The target was a protein N-acetyltransferase of the RimJ/RimL family from Anaerosporobacter, possibly a single domain of it. Its site spanned helices, strands and loops, and mixed charged side chains with aromatic and aliphatic ones.

Target sequence: MEGLLEFKRFSIDDINILYNWANDPETRMNSFHSDKIVYDEHVKWCETRLDVDNIAIYIVYKNDIPVGQLRLEYVDKKAYISYSVDKRYRGIGLGKKIIESIEKNELYKGHHIIELIGEVKEDNLASQKVFEYCLYTKYSKNNRIVFVKRLIK

Starting design, a 69-residue minibinder: MFEEIVEIIAKYMTPEELRQLERIRKKLQRIAKKAKESGNKKLYRILKRIIRRIDRILYRASNYYFAVQ

A model of the two together, with the target as the first chain:
Amino acid sequence: MEGLLEFKRFSIDDINILYNWANDPETRMNSFHSDKIVYDEHVKWCETRLDVDNIAIYIVYKNDIPVGQLRLEYVDKKAYISYSVDKRYRGIGLGKKIIESIEKNELYKGHHIIELIGEVKEDNLASQKVFEYCLYTKYSKNNRIVFVKRLIK
Amino acid sequence: MFEEIVEIIAKYMTPEELRQLERIRKKLQRIAKKAKESGNKKLYRILKRIIRRIDRILYRASNYYFAVQ
Repeated sequence: MEGLLEFKRFSIDDINILYNWANDPETRMNSFHSDKIVYDEHVKWCETRLDVDNIAIYIVYKNDIPVGQLRLEYVDKKAYISYSVDKRYRGIGLGKKIIESIEKNELYKGHHIIELIGEVKEDNLASQKVFEYCLYTKYSKNNRIVFVKRLIK
Repeated sequence: MFEEIVEIIAKYMTPEELRQLERIRKKLQRIAKKAKESGNKKLYRILKRIIRRIDRILYRASNYYFAVQ
């Protein structure tokens, strides 16, 4: 199914689906801190981010079905990317489509950024391929792979 | 030097400490917004600088606890 992805800012009603996605065992293993996330800590983390200007958290929909999340964290003219795809929808190219959409939909509009950045564990080859397919430049740094895409002004 | 300090702080920051810093950031943002609206440019500039440093710490610490791929 070749529908466009829809990105909606998360609300209080999305806290549980975000929790389930973040605590998926494969997602934890691919994260820099692999321990399970405590539910109350997750709720508090989300609540502090409902009304701030330095983080945008999106629920990603395909044909009205929530399939994943995208987070853009804005620091010093850079937008740092974090994303995940619901386990049921992995392996069909959604990660690539999510990352491509950041530029195609200009999700950072209104922020004065010059770079998009993804940081990935060395053994997370699937996510590395996503950034490579999206034409990010690869750098190795301190047990992580840093992917950078400079935005043309 | 600041990036080195950020890495150290982020590595040892607990989730509770991260939340406290987030709450401080939120308060500072509200104050900065009021300073901008009232034309207090000096206060606004100082607060934006502090918030920017906090955001670097928050990003790195969140990456240790709540980052996904």

All structures and effects on binding came from computation, and none was measured. Substitutions always refer to the binder, and each mutant was built on and compared with the current lead, at first the starting design.

The first mutant carried I5L and Q69N. I5 in helix 1 had no steady target contact, while the binder's terminal Q69 paired backbones with target Y83 and hydrogen-bonded to the target E119 backbone. Recognition was predicted to continue about unaltered, so the lead stayed. L5 also made no steady contact. N69 kept the pairing, which needs no particular side chain, and traded the E119 bond for packing on target Y83.

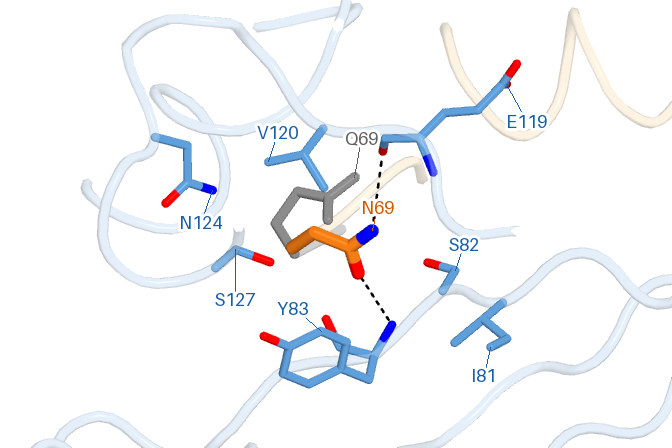
Q69N near target Y83 and E119, with the old side chain gray, the new one orange and target residues blue. Only one of the repeated predictions is pictured each time, with dashes for its possible hydrogen bonds; the discussion ignores those that don't recur across predictions.

Next came R25H and F66R. R25 in helix 2 formed a salt bridge with target D53 and lay against N54; F66 in the tail rested on target I37 and W45, its backbone bonded to R71. This binder plausibly bound worse, by prediction, and had no reliable pose. Histidine may have weakened the salt bridge, or arginine may have suited the nonpolar patch poorly.

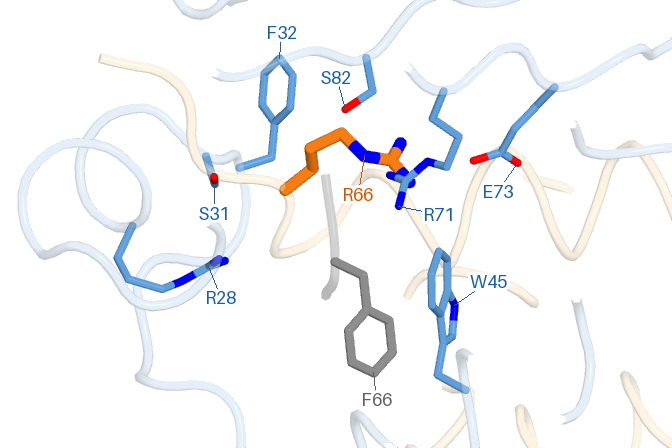
F66R, laid onto the earlier design's pose, near target F32, W45 and R71.

E22Y was paired with R25T. In helix 2, E22 hydrogen-bonded to target T48 and formed a salt bridge with R49, while R25 engaged target D53. The modelled grip was looser than the lead's, with the binder's position uncertain. Both substitutions removed a complementary charge, so either could have been responsible.

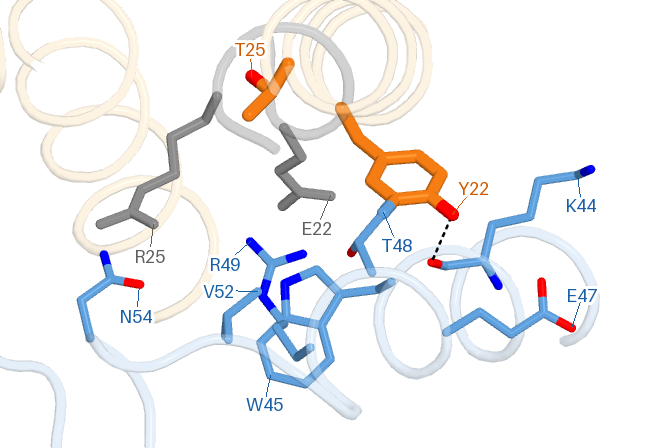
E22Y and R25T near target T48, R49 and N54.

R25E and Q29I changed the D53-bridging arginine and a helix 2 glutamine that only grazed target V52 and D53. Introducing them gave looser predicted binding and no trustworthy placement. Glutamate would be expected to repel target D53, though isoleucine's share was unknown.

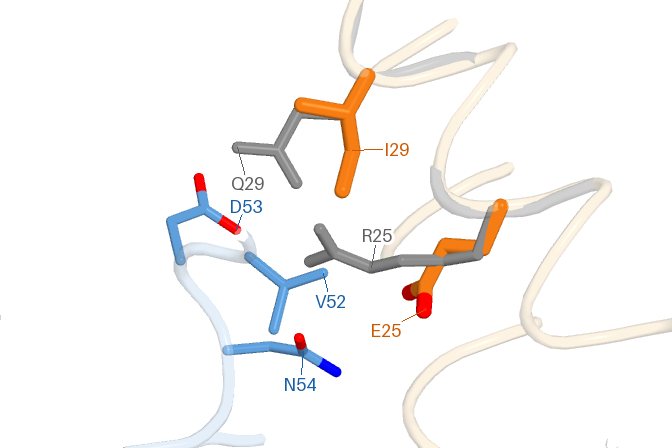
R25E and Q29I, laid onto the earlier design's pose, near target V52, D53 and N54.

R25E was then combined with R60Y. Like R25, R60 in helix 3 formed a salt bridge, in its case with target E119, but it also sat near the like charge of target R144. Predicted binding deteriorated, and the pose was unresolved. Losing either bridge could have explained this.

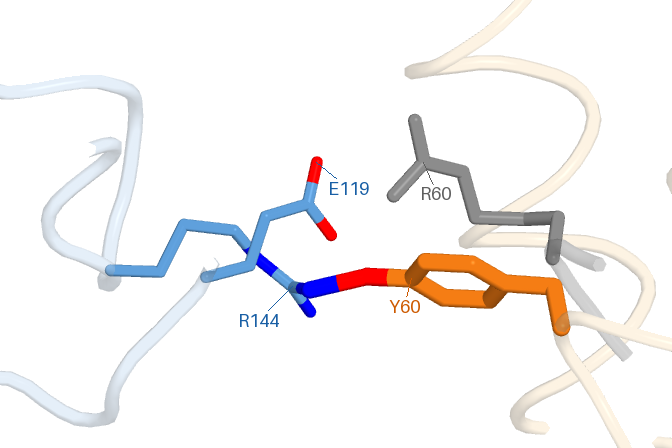
R60Y near target E119 and R144.

The next mutant carried R56M, Y59V and V68A. In helix 3, R56 touched target V75 and bridged to D76, and Y59 lay on target E73, Y80 and E119, hydrogen-bonding to the last. V68 in the tail packed against target A22, T27 and S82 to S84. The modelled complex suggested tighter binding, and this became the current lead. M56 retained target V75, V59 retained E73 and Y80, and A68 made only light contact, while binder E3 gained a salt bridge with target K141. Smaller side chains may have eased the fit, but the mostly reduced contacts did not explain the gain.

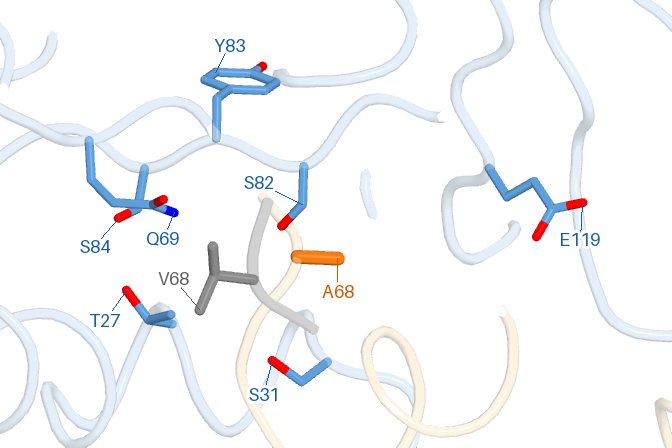
V68A near target T27, S31, S82 and Y83.

R52K, R60Y and Q69A followed. R52 in helix 3 bridged to target D76, R60 bridged to target E119, and the binder's Q69 paired with target Y83. Recognition was expected to remain about the same, and the lead was kept. K52 preserved its bridge, Y60 only brushed the target, and A69 bonded through its backbone to target Y83 and S127. The R60 bridge therefore seemed dispensable here, casting suspicion on R25E in the earlier pairing.

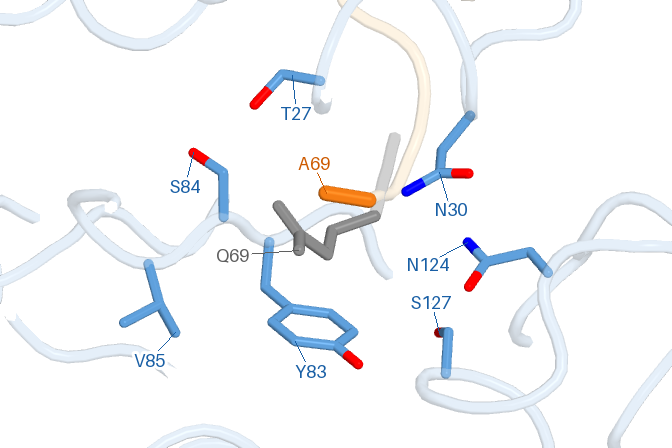
Q69A near target Y83, N124 and S127.

R25F and F66L replaced the partner of target D53 and the ring resting on target I37 and W45. With these in place, the binder was predicted to bind far worse, and no dependable pose emerged. Leucine stayed nonpolar whereas phenylalanine abandoned a charge pair, making R25F the likelier, though unproven, cause.

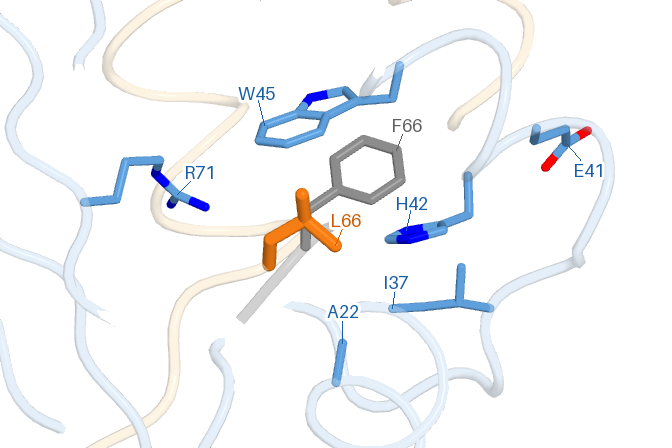
F66L near target I37, W45 and R71.

E7R and R25Q altered E7 in helix 1, which now formed a salt bridge with target R144, and again R25 beside target D53. The computed grip was far looser, without a credible pose. R7 would have faced a like charge, and Q25 could not form a salt bridge. The accumulated losses pointed to R25, although it was never changed alone.

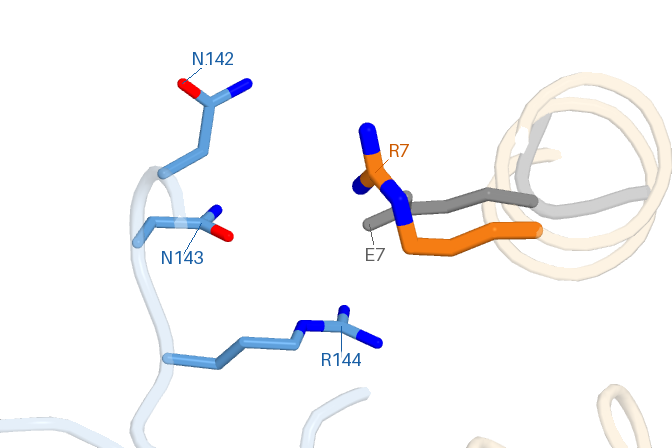
E7R near target N142, N143 and R144.

K26R, K41M and R52A came together. K26 in helix 2 skimmed target T48 and V52, K41 in helix 3 had no steady partner, and R52 bridged to target D76. Predicted binding was about steady, leaving the lead unchanged. R26 and A52 made faint contact and M41 nothing lasting, while the tail gained bonds to target R71 and V85. The D76 bridge was apparently expendable.

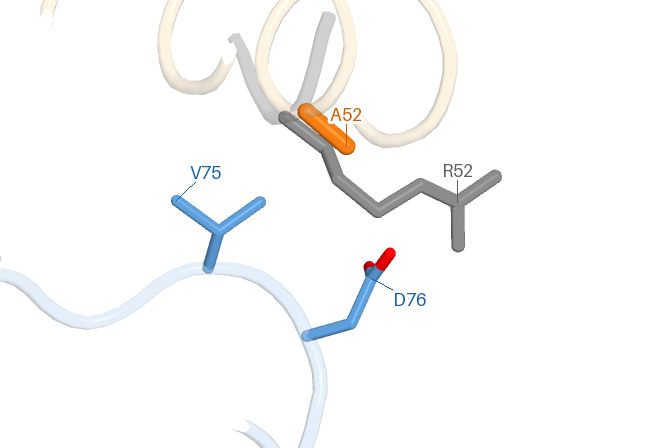
R52A near target V75 and D76.

L58N was tried with Q69N. L58 in helix 3 scarcely reached target E73, and the binder's Q69 paired with and packed on target Y83. Predicted binding improved, and the mutant became the current lead. N58 hydrogen-bonded to target R49. N69 bonded to the backbones of target I81, Y83 and E119 and packed on Y83 and F131, while binder R19 moved from target E41 and K44 to T48. Short amides seemed to suit these polar surroundings. Q69N had appeared in a neutral mutant earlier, so the gain may have needed N58 or the intervening substitutions.

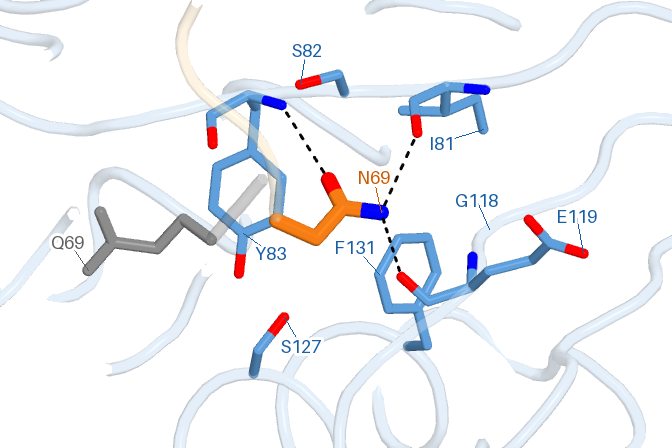
Q69N near target I81, Y83, E119 and F131.

Q29K and F66M were next. Q29 now hydrogen-bonded to target D53, and F66 sat among target L18, H42, W45, I57, Q69 and R71. The modelled complex suggested much tighter binding, and both were carried into a new lead. K29 formed a salt bridge with target D53, and M66 kept the packing partners other than H42. Added charge beside the aspartate, a more adaptable nonpolar chain in the pocket, or both may have helped.

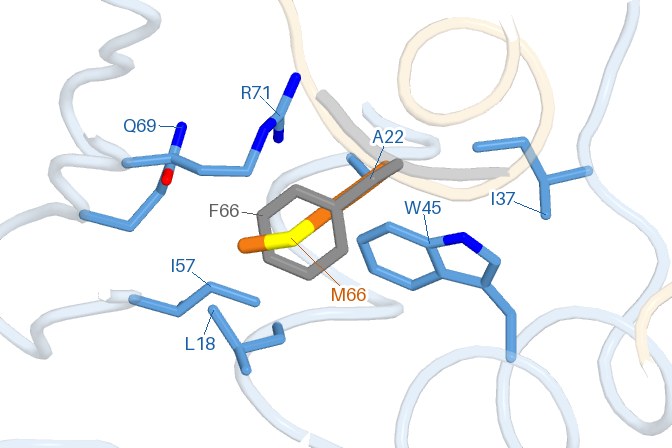
F66M near target L18, W45, I57 and R71.

N58H and S62H altered helix 3, where N58 bonded to target R49 and S62 touched target W45 and bonded to E73. Recognition was predicted to deteriorate sharply. H58 only grazed target R49 and E73, H62 had no steady contact, and binder P15 left target K44 and W45. The rings were probably too bulky to reproduce the small residues' hydrogen bonds.

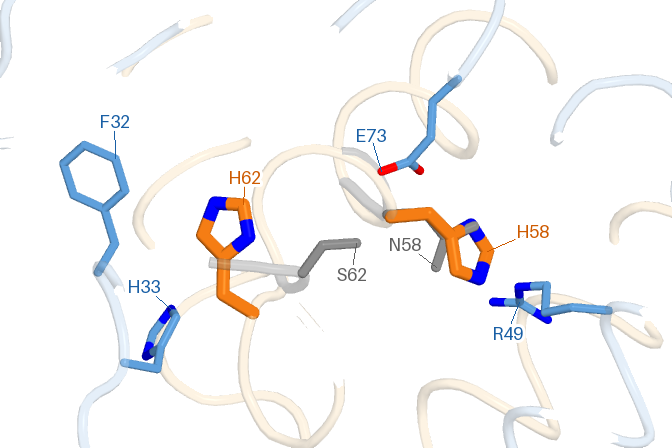
S62H and N58H near target H33, R49 and E73, with the old binder laid onto the new pose.

N58Y and N63E changed the partner of target R49 and a helix 3 residue lightly touching target R28, F32, H33 and R71. This binder was also predicted to bind far worse. It adopted a different pose, with Y58 on target K129 and Y133 and E63 against the target's R90 to G95 stretch. Tyrosine's bulk may have disrupted the original fit, or that glycine-rich backbone may have attracted the carboxylate.

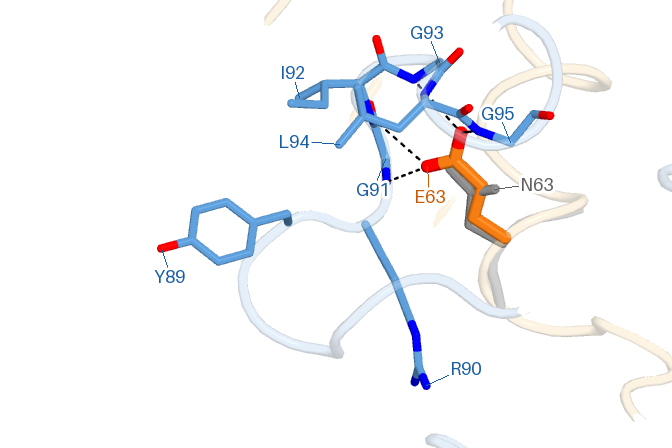
N63E near target R90 to G95, with the old binder laid onto the new pose.

R19E, Y65M and N69D were combined. R19 in helix 2 lay on target T48, Y65 at the end of helix 3 packed on target E41 and W45, and N69 bonded to target I81, Y83 and E119. The modelled grip was far looser than the lead's. The pose shifted: E19 hardly reached target T48, M65 moved to target T27, and D69 bonded to the target G93 to G95 backbone. As with E63, a new carboxylate may have been drawn there, though losing the tyrosine ring could also have mattered.

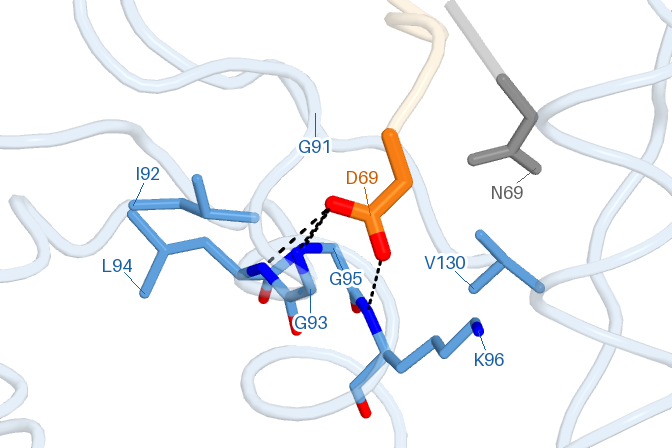
N69D near target G93, L94 and G95, with the old binder laid onto the new pose.

F2M and A67G replaced a helix 1 residue without steady contact and a tail alanine that touched target A22 and bonded through its backbone to R71. Predicted binding was tighter, and this became the current lead. M2 still had no steady partner, while the G67 backbone bonded to target R71 and S82. Binder A68 gained a bond to target S31, and N69 regained backbone pairing with target Y83, both giving up some packing. Glycine's flexibility may have let the tail settle, although F2M was not tested separately.

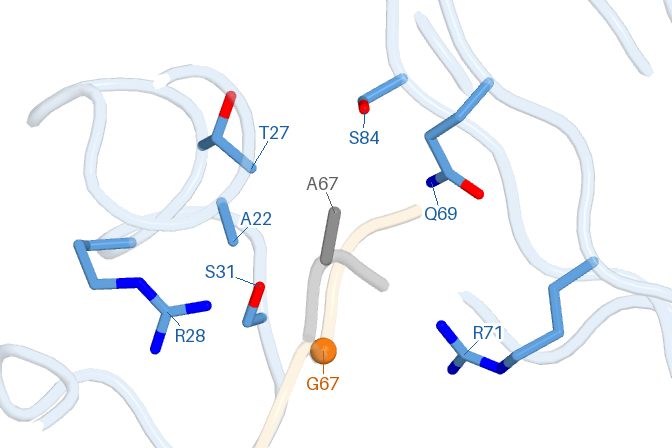
A67G near target A22, S31 and R71.

D55K and Y65R changed D55 in helix 3, which bonded to target N54 and touched V75, and Y65, which lay on target E41 and W45 with its backbone bonded to H42. Predicted binding deteriorated greatly. K55 kept its neighbours but lost the hydrogen bond, R65 retained only target W45, and binder P15 left target E41 and W45. Either the charge reversal or the missing ring could have unseated the helices.

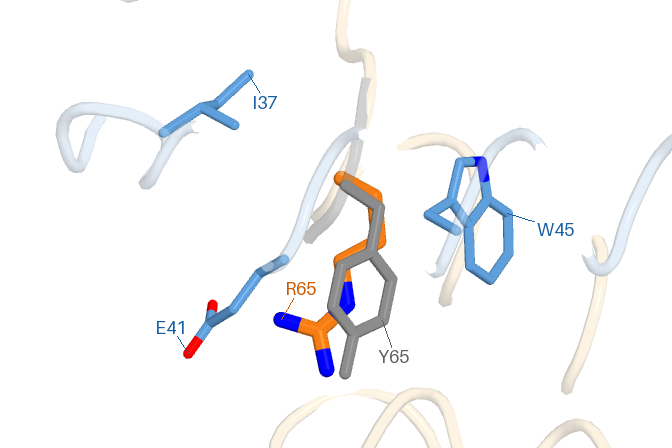
Y65R near target I37, E41 and W45.

The best design was thus the lead carrying F2M, Q29K, R56M, L58N, Y59V, F66M, A67G, V68A and Q69N. It was predicted to bind far better than the start, with a confidently modelled interface.

Final sequence: MMEEIVEIIAKYMTPEELRQLERIRKKLKRIAKKAKESGNKKLYRILKRIIRRIDMINVRASNYYMGAN

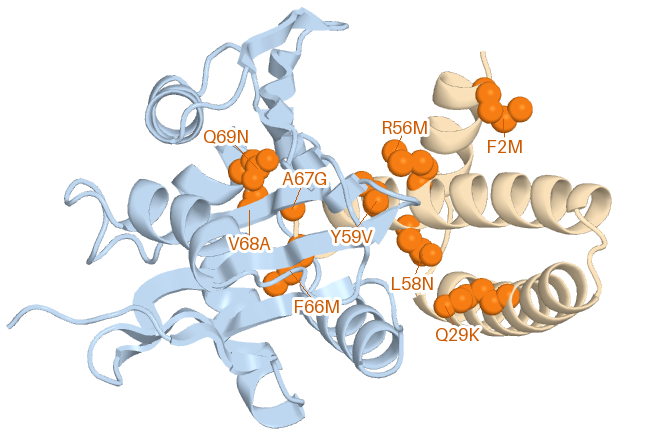
The final complex, with the target pale blue, the binder pale orange and side chains that differ from the start as orange spheres.

Overall, the predictions favored positive binder residues, R25 and K29, at target D53, and small polar ones, D55, N58 and S62, for hydrogen bonds to target N54, R49 and E73. They favored nonpolar M56 and V59 near target Y80, aromatic Y65 against target W45, and flexible M66 in the pocket lined by target L18, W45 and I57. The preferred tail was slim, with G67, A68 and N69 hydrogen-bonding largely through backbone atoms to target S31, R71 and the I81 to Y83 strand. Salt bridges from binder R52 and R60 appeared optional. The predictions argued against replacing R25, D55 or Y65, placing rings at binder positions 58 or 62, and adding acids at 63 or 69, though each of these was tested only alongside other substitutions.